The target is a ComEA family DNA-binding protein from a Methylococcaceae bacterium.

Target sequence: MIKYFIFLLFFSITLHAEPININTSNATEVANALNGIGLKKANAIIDFREKNGPFSSLNELTRVKGIGQKTLNKNQHNINFANP

Starting antibody Fv, numbered sequentially along each chain: VH: EVQLQESGPSLVKPSQTLSLTCSVTGDTETNGLWSWIRKFPGNKLEYMGYIRYDGITFYHPSLKSRISITRDTSKNQYYLQLNSVTTEDTATYYCARGFPYYWGQGTSVTVSS VL: DIVLTQSPATLSVTPGDSVSLSCRASQSSSNNHHWYQQKSHESPRLLIKYANQLASGIPSRFSGSGSGTDFTLSINSVETEDFGMYFCQQKNLWLVTFGGGTKLEIK

In silico complex, binder last:
């Protein structure tokens, strides 16, 4: 019984990581979905997007203050740019 | 405080090229997304296209054969060229920053003989 | 192309009235839907972004709602400074379209 519950919980975590749309999500959604990105960095992402237009590539995120290549590498499989 | 000001001729003859400048003042930040939008008589708004800070452009398909959007980042200026104009290109032309838009002041252009 | 239909074309009201302006999209859209105000002889100004988020510096009497194909701008207790044109906008991929506008005028 406990084995199934732990396995389902672990399996759920790995299977429910649907990529976030960085161009349409709000700051709370970004912060909840991306590792190493809290609300302050998520707000910086929103501010950059509104000023400079939708992100067109993953590497463009490193132009946001406080978002480096390490943070990008942790999250690259979780980020979607649909509708740039 | 950021301001966008469009400038150029207020009257252009049919078949000529309309050339407009968007000048950005009061902002020390450099590049962003820069769009051109026009408003026809009767309050119809038409999106024309954009240029990004990295130089990538997009043009509305209906204008693609006639439009060019360029920039001079050293002057903080953005340019619209619209070739082969007709009286149907008579409109108020706006530049805008970002998306959703923050609009410039607008400049009225009449295409007439 | 997505067509945005705004209704009514003209809305005549007395200051203090509450009103709703409609914007209907020809296709279902994301929350990439926005509202602008344009007063006479002024440039448009952003009121509502992403369907329901109040833009910076905009009074709280303005609000937005809706999703899919039906979007609404509401003004609670219209003030004399609110008269003018209201445009909805949406972006689907890289294409941006505008509604035809609603004129809010004094009765």
């Amino acid at each position: 019984m406990i084995k199934y519950f732990i396995f389902l919980l672990f399996f759920s975590i790995t299977l429910h990581a649907e990529p976030i749309n960085i161009n349409t999500s709000n700051a709370t959604e970004v912060a909840n979905a991306l590792n190493g990105i809290g609300l302050k960095k998520a707000n910086a992402i929103i501010d950059f997007r509104e000023k400079n237009g939708p992100f067109s590539s993953l590497n463009e995120l490193t132009r946001v203050k406080g978002i480096g290549q390490k943070t990008l590498n942790k999250n690259q499989h979780n980020i979607n740019f649909a509708n740039p | 405080e950021v301001q966008l000001q469009e400038s150029g001729p207020s009257l252009v003859k049919p078949s000529q090229t309309l050339s407009l400048t968007c000048s950005v003042t009061g902002d020390t930040e450099t590049n962003g997304l820069w769009s051109w939008i026009r408003k026809f008589p009767g309050n119809k708004l038409e999106y024309m296209g954009y240029i990004r800070y990295d130089g990538i452009t997009f043009y509305h398909p209906s204008l693609k054969s006639r439009i060019s959007i360029t920039r001079d980042t050293s002057k903080n200026q953005y340019y619209l060229q619209l070739n082969s104009v007709t009286t149907e290109d008579t409109a108020t032309y706006y530049c805008a920053r970002g998306f959703p838009y923050y609009w410039g002041q607008g400049t009225s252009v009449t295409v007439s003989s | 192309d997505i067509v945005l239909t705004q209704s009514p074309a003209t809305l005549s009201v007395t200051p203090g009235d509450s009103v709703s302006l409609s914007c209907r999209a020809s296709q279902s859209s994301s929350n990439n839907h926005h509202w602008y105000q344009q007063k006479s002889h002024e440039s448009p100004r952003l009121l509502i972004k992403y369907a329901n988020q109040l833009a910076s510096g905009i009074p709280s009497r303005f609000s937005g709602s809706g999703s899919g194909t039906d979007f609404t701008l509401s003004i609670n207790s219209v003030e004399t400074e609110d008269f003018g044109m209201y445009f909805c906008q949406q972006k689907n991929l890289w294409l941006v379209t505008f509604g035809g506008g609603t004129k809010l005028e004094i009765k």

Every structure and outcome here is a computed prediction, and none comes from measurement.

## Trial 1

Heavy-chain R52H+Y53D+G98H replaces an arginine bonded to target S56 and E60, a tyrosine contacting N52, E60 and R63, and a glycine grazing E50 and K51. Predicted affinity decreases, so the starting design remains the reference. The variant cannot be placed reliably, but trading partners of target E60 for a like charge may hurt.

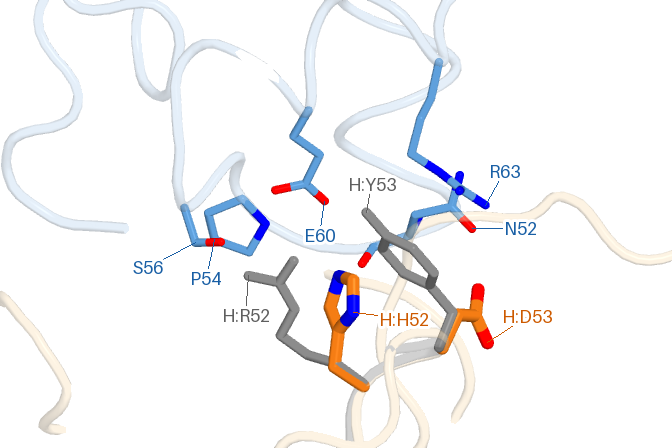
Heavy-chain R52H+Y53D overlaid on the reference pose, with old side chains gray, new ones orange and target residues, including E60 and R63, blue. In every panel, a dashed line is a polar contact in that particular model; the text goes by what most predictions agree on, which may be fewer bonds.

## Trial 2

Heavy-chain L33Y+Y53T+G98W changes the same tyrosine and glycine, plus a leucine resting against target N52 and G53. Predicted binding is weaker. With no dependable structure, the cause stays open.

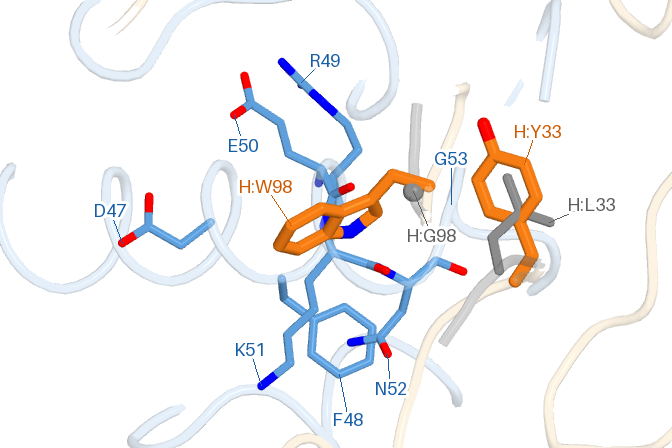
Heavy-chain L33Y+G98W overlaid on the reference pose near target E50 through G53.

## Trial 3

Heavy-chain G32L+L33R+G98L enlarges residues facing the target stretch from E50 to G53. The combination is predicted to impair binding. Its contacts are uncertain, though leucines may crowd spaces that suit glycine.

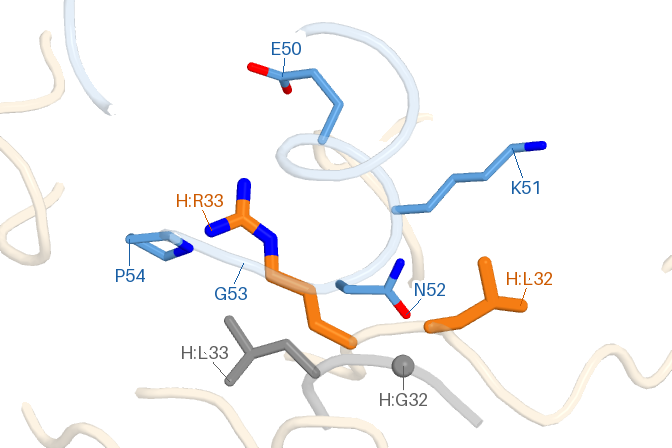
Heavy-chain G32L+L33R beside target K51, N52 and G53.

## Trial 4

Heavy-chain L33Y+Y53T returns with light-chain Y50L, which replaces a tyrosine brushing target R49 and E50. Predicted affinity decreases. No clear pose emerges, but threonine is probably too short to keep the heavy-chain Y53 hydrogen bonds to target E60 and R63.

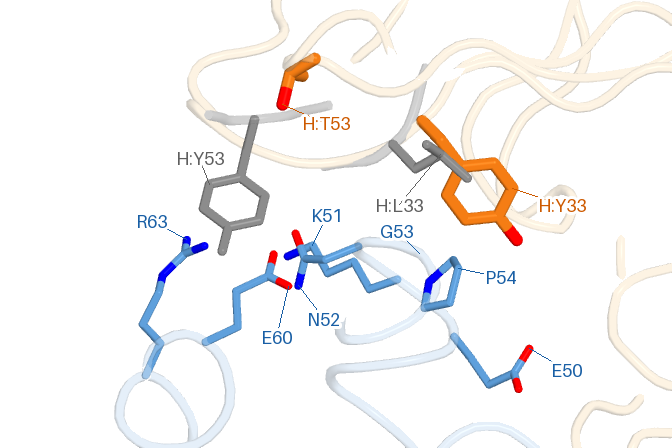
Heavy-chain L33Y+Y53T near target N52, E60 and R63.

## Trial 5

Heavy-chain E29D+L33M+Y53L shortens the glutamate salt-bridged to target K51 and replaces the side chains lying against target N52. Predicted binding is weaker. The geometry is unresolved, although leucine lacks the hydroxyl and ring that heavy-chain Y53 offers.

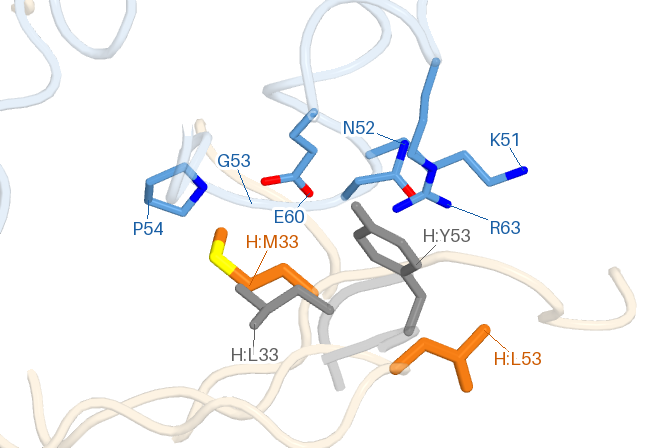
Heavy-chain L33M+Y53L with target N52, E60 and R63.

## Trial 6

Heavy-chain L33S, at target N52 and G53, joins light-chain K49M+L93T, where the lysine has no lasting contact and the leucine grazes target N83 and P84. Predicted affinity is about unchanged, and the reference stays.

In a shifted pose, the serine makes a backbone hydrogen bond with target N52 and the methionine meets target I46 and E50. Heavy-chain Y53 loses target R63, perhaps cancelling the gains.

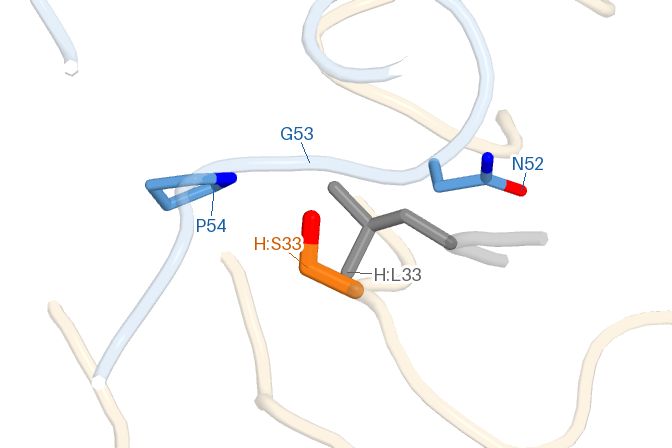
Heavy-chain L33S beside target N52, G53 and P54.

## Trial 7

Heavy-chain R52W+Y53G+R97H replaces the partners of target E60 and an arginine skimming target K51 and N52. The set is predicted to impair binding. No trustworthy pose results, but losing the salt bridge and the tyrosine is a plausible cause.

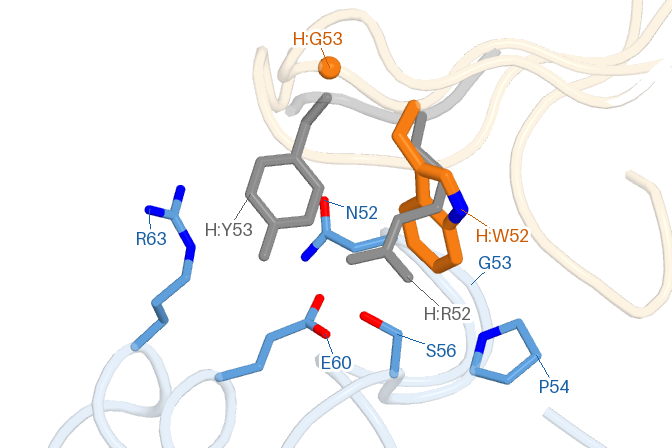
Heavy-chain R52W+Y53G overlaid on the reference pose near target S56, E60 and R63.

## Trial 8

Heavy-chain L33I+R97H, facing target K51 through G53, accompanies light-chain K49R, at a position without stable contact. Predicted binding stays about level, and the mutations are not kept. Isoleucine still lies against target N52, which may suffice, although heavy-chain Y53 loses its hydrogen bond to target R63.

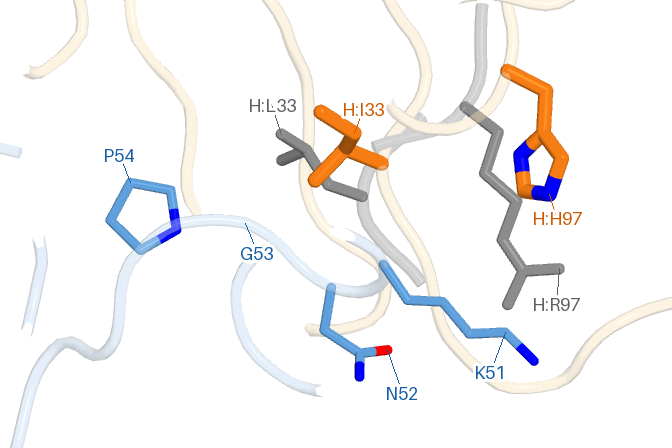
Heavy-chain L33I+R97H near target K51, N52 and G53.

## Trial 9

Heavy-chain G32T adds a side chain where glycine lightly touches target K51 and N52. Predicted affinity decreases. The pose is uncertain, but this isolated mutation suggests a need for glycine's small size or backbone freedom, consistent with trial 3.

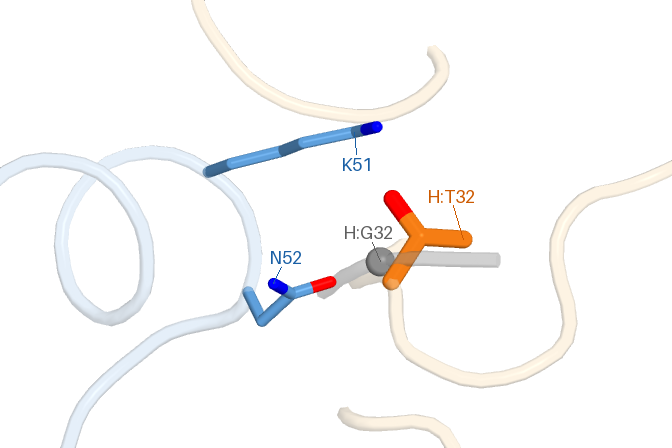
Heavy-chain G32T beside target K51 and N52.

## Trial 10

Heavy-chain L33F+F99M comes with light-chain V96W. The old leucine rests on target N52 and G53, the old phenylalanine's backbone bonds to target E50, and the valine has no consistent partner. Predicted affinity increases greatly, and this becomes the reference.

Heavy-chain F33 covers target K51 through G53 and bonds to the K51 backbone. Heavy-chain M99 keeps the backbone bond to target E50 and adds packing, while light-chain W96 settles on target P54. Hydrogen bonds also appear from heavy-chain Y101 to target E50 and from light-chain S30 and N32 to target T24. Flat rings probably suit this glycine-proline loop, though no mutation can be credited alone.

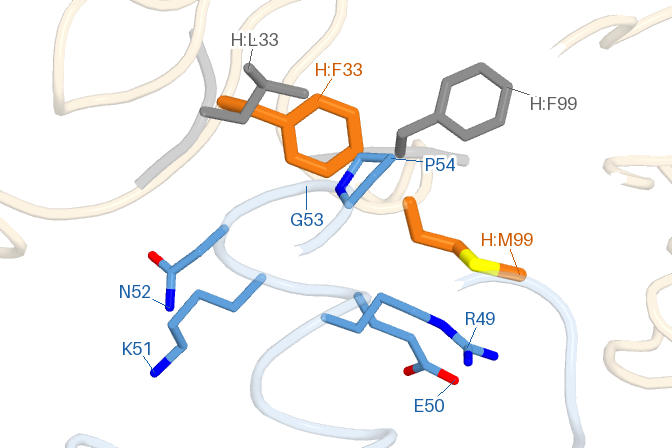
Heavy-chain L33F+F99M along target R49 through P54.

## Trial 11

Heavy-chain R52K, whose arginine now bonds to target E60 and the P54 backbone, joins light-chain L93Q+L95P. Of those leucines, only L93 reaches the target, faintly, at T24. Predicted binding is stronger, and all three mutations enter the reference.

Lysine keeps the arginine's bonds, glutamine grazes target P84, and proline has no persistent contact. Heavy-chain Y53 gains packing against target E60, but heavy-chain M99 and light-chain S30 lose their hydrogen bonds. These contacts do not clearly explain the gain.

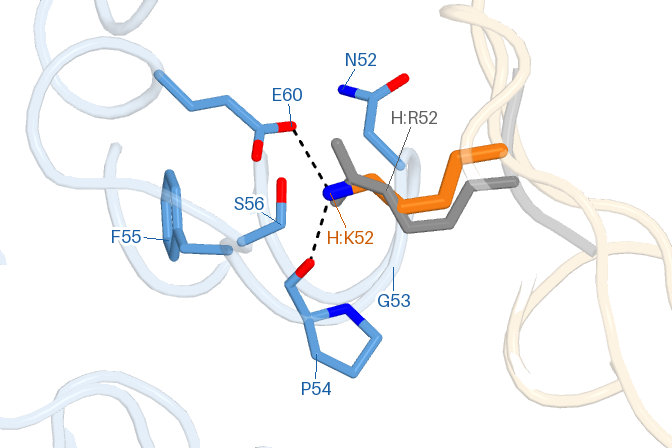
Heavy-chain R52K with target P54, S56 and E60.

## Trial 12

Light-chain N92D puts a negative charge where asparagine brushes target T24 and P84. Predicted affinity decreases. Aspartate retains only the faint touch on T24, and an unpaired charge may be costly here.

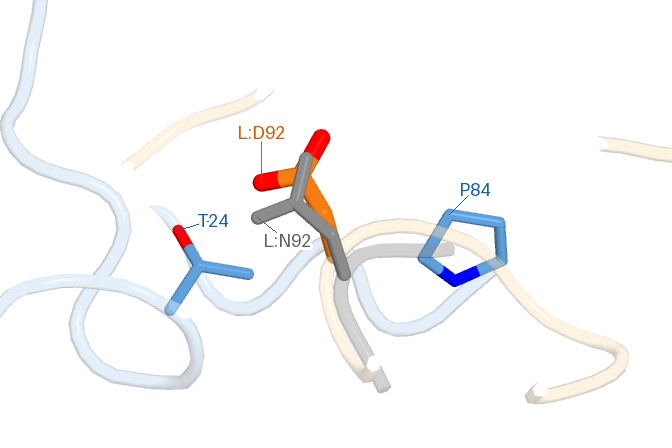
Light-chain N92D near target T24 and P84.

## Trial 13

Heavy-chain K52N replaces the lysine bonded to target E60 and the P54 backbone. Predicted binding is far weaker. Asparagine keeps the backbone bond and meets target G53, but the salt bridge disappears, and heavy-chain G32 and F33 also lose contacts. Since arginine and lysine both pair with target E60, a long, positive side chain appears important.

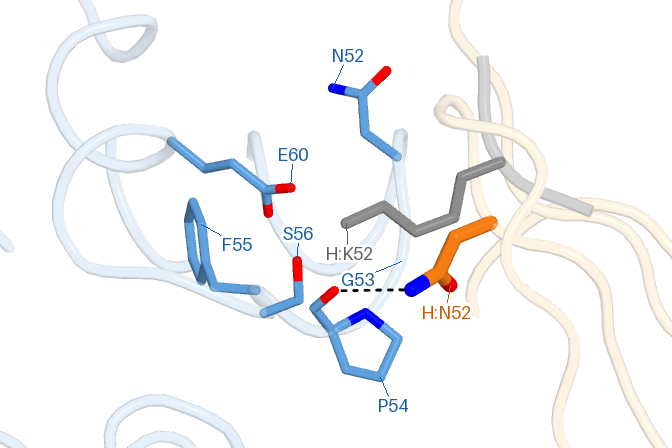
Heavy-chain K52N with target G53, P54 and E60.

## Trial 14

Light-chain W94L exchanges a tryptophan that skims target N83 and P84. It is predicted to improve binding and joins the reference. Leucine nestles against both residues and forms a backbone hydrogen bond with P84, while heavy-chain M99 regains its bond to target E50. The smaller side chain probably lets the target's C-terminus come closer.

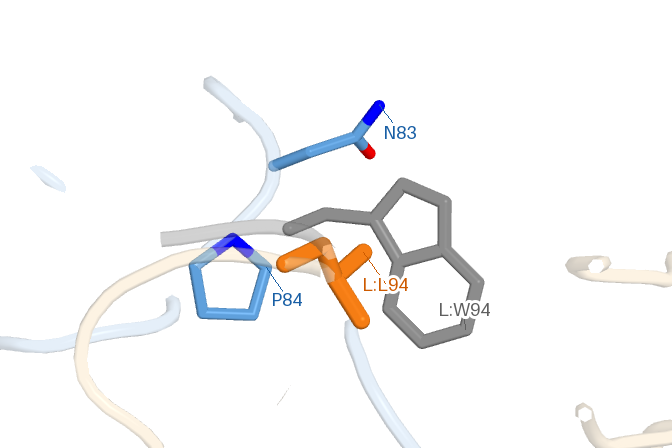
Light-chain W94L beside target N83 and P84.

## Trial 15

Heavy-chain N31D+F33G and light-chain L94M alter residues contacting, respectively, target R63, K51 through G53, and N83 and P84. Predicted affinity decreases sharply. Aspartate drops the R63 hydrogen bond, glycine keeps its backbone bond but no packing, and methionine retains only packing against P84. The missing ring is a likely contributor, though it is not isolated.

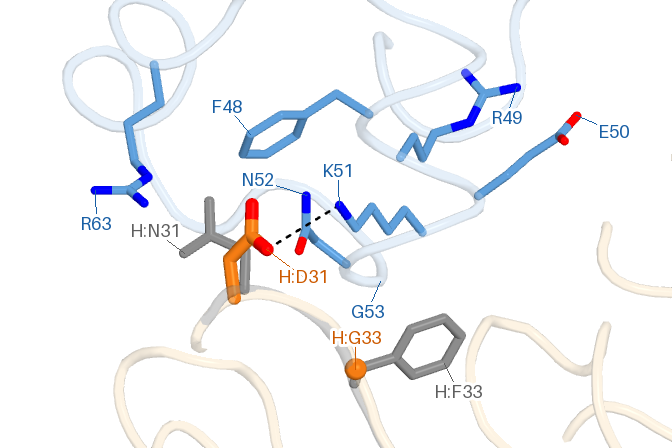
Heavy-chain N31D+F33G near target K51, N52, G53 and R63.

## Trial 16

Heavy-chain Y101K replaces a tyrosine hydrogen-bonded to target E50, while light-chain N31D+W96Y changes residues grazing target N26 and resting on P54. Predicted binding is weaker. Aspartate gains a hydrogen bond to N26, but lysine fails to engage E50 despite its opposite charge, and the new tyrosine scarcely reaches P54. The lost aromatic contacts probably outweigh the new bond.

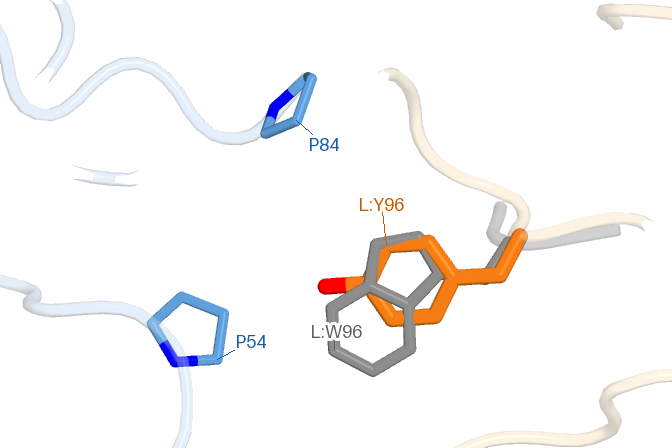
Light-chain W96Y with target P54 and P84.

## Trial 17

Heavy-chain N31D, now alone, replaces the asparagine hydrogen-bonded to target R63. Predicted affinity is essentially unchanged, so the reference stands. Aspartate instead lies against target K51 and N52 and salt-bridges K51, apparently an even trade. This points to the other two mutations for the loss in trial 15.

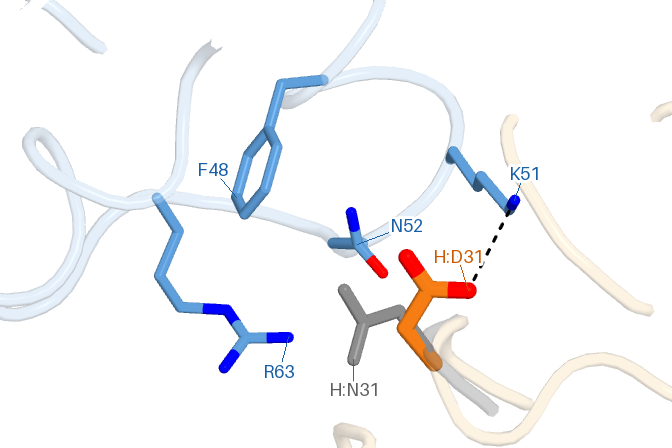
Heavy-chain N31D among target K51, N52 and R63.

## Trial 18

Light-chain N31G+L94Y+W96Y changes residues that brush target N26, hold N83 and P84, and cover P54. Together they are predicted to impair binding. Glycine has no stable contact, light-chain Y94 keeps only packing against P84, and light-chain Y96 again hardly meets P54. A looser fit at either of the last two sites could be responsible.

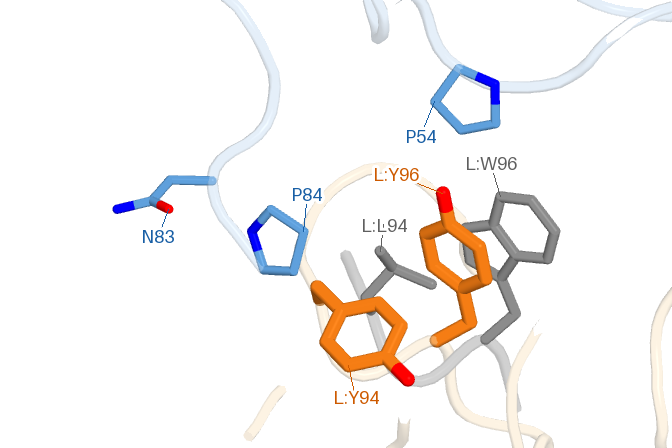
Light-chain L94Y+W96Y near target P54, N83 and P84.

## What the target wants

The best design comes from trial 14, with far stronger predicted binding than the start and a confidently modelled interface. It carries heavy-chain L33F+R52K+F99M and light-chain L93Q+W94L+L95P+V96W.

Final sequence: VH: EVQLQESGPSLVKPSQTLSLTCSVTGDTETNGFWSWIRKFPGNKLEYMGYIKYDGITFYHPSLKSRISITRDTSKNQYYLQLNSVTTEDTATYYCARGMPYYWGQGTSVTVSS VL: DIVLTQSPATLSVTPGDSVSLSCRASQSSSNNHHWYQQKSHESPRLLIKYANQLASGIPSRFSGSGSGTDFTLSINSVETEDFGMYFCQQKNQLPWTFGGGTKLEIK

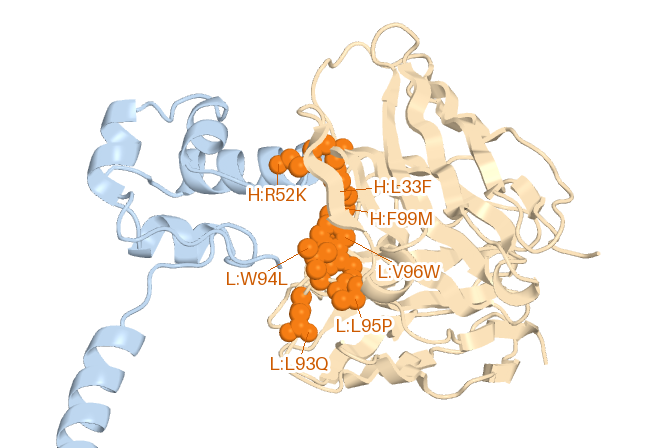
The final complex, with the target pale blue, the binder pale orange and side chains changed from the start as orange spheres.

On the heavy-chain side, the predictions favor a long, positive residue at 52 for target E60, glycine at 32, and phenylalanine at 33 over target K51 through G53. They also favor heavy-chain Y53 against target E60 and R63, and heavy-chain M99 and Y101 around target E50. On the light-chain side, they favor tryptophan at 96 for target P54 and a compact leucine at 94 for target N83 and P84. Among these, only heavy-chain 32 and 52 and light-chain 94 are tested by single mutations.

Heavy-chain 31 accepts asparagine or aspartate. The predictions argue against removing the charge at heavy-chain 52, enlarging heavy-chain 32, or placing aspartate at light-chain 92 or a bulky ring at light-chain 94. Less directly, they discourage replacing heavy-chain Y53 or Y101 and shrinking heavy-chain F33 or light-chain W96.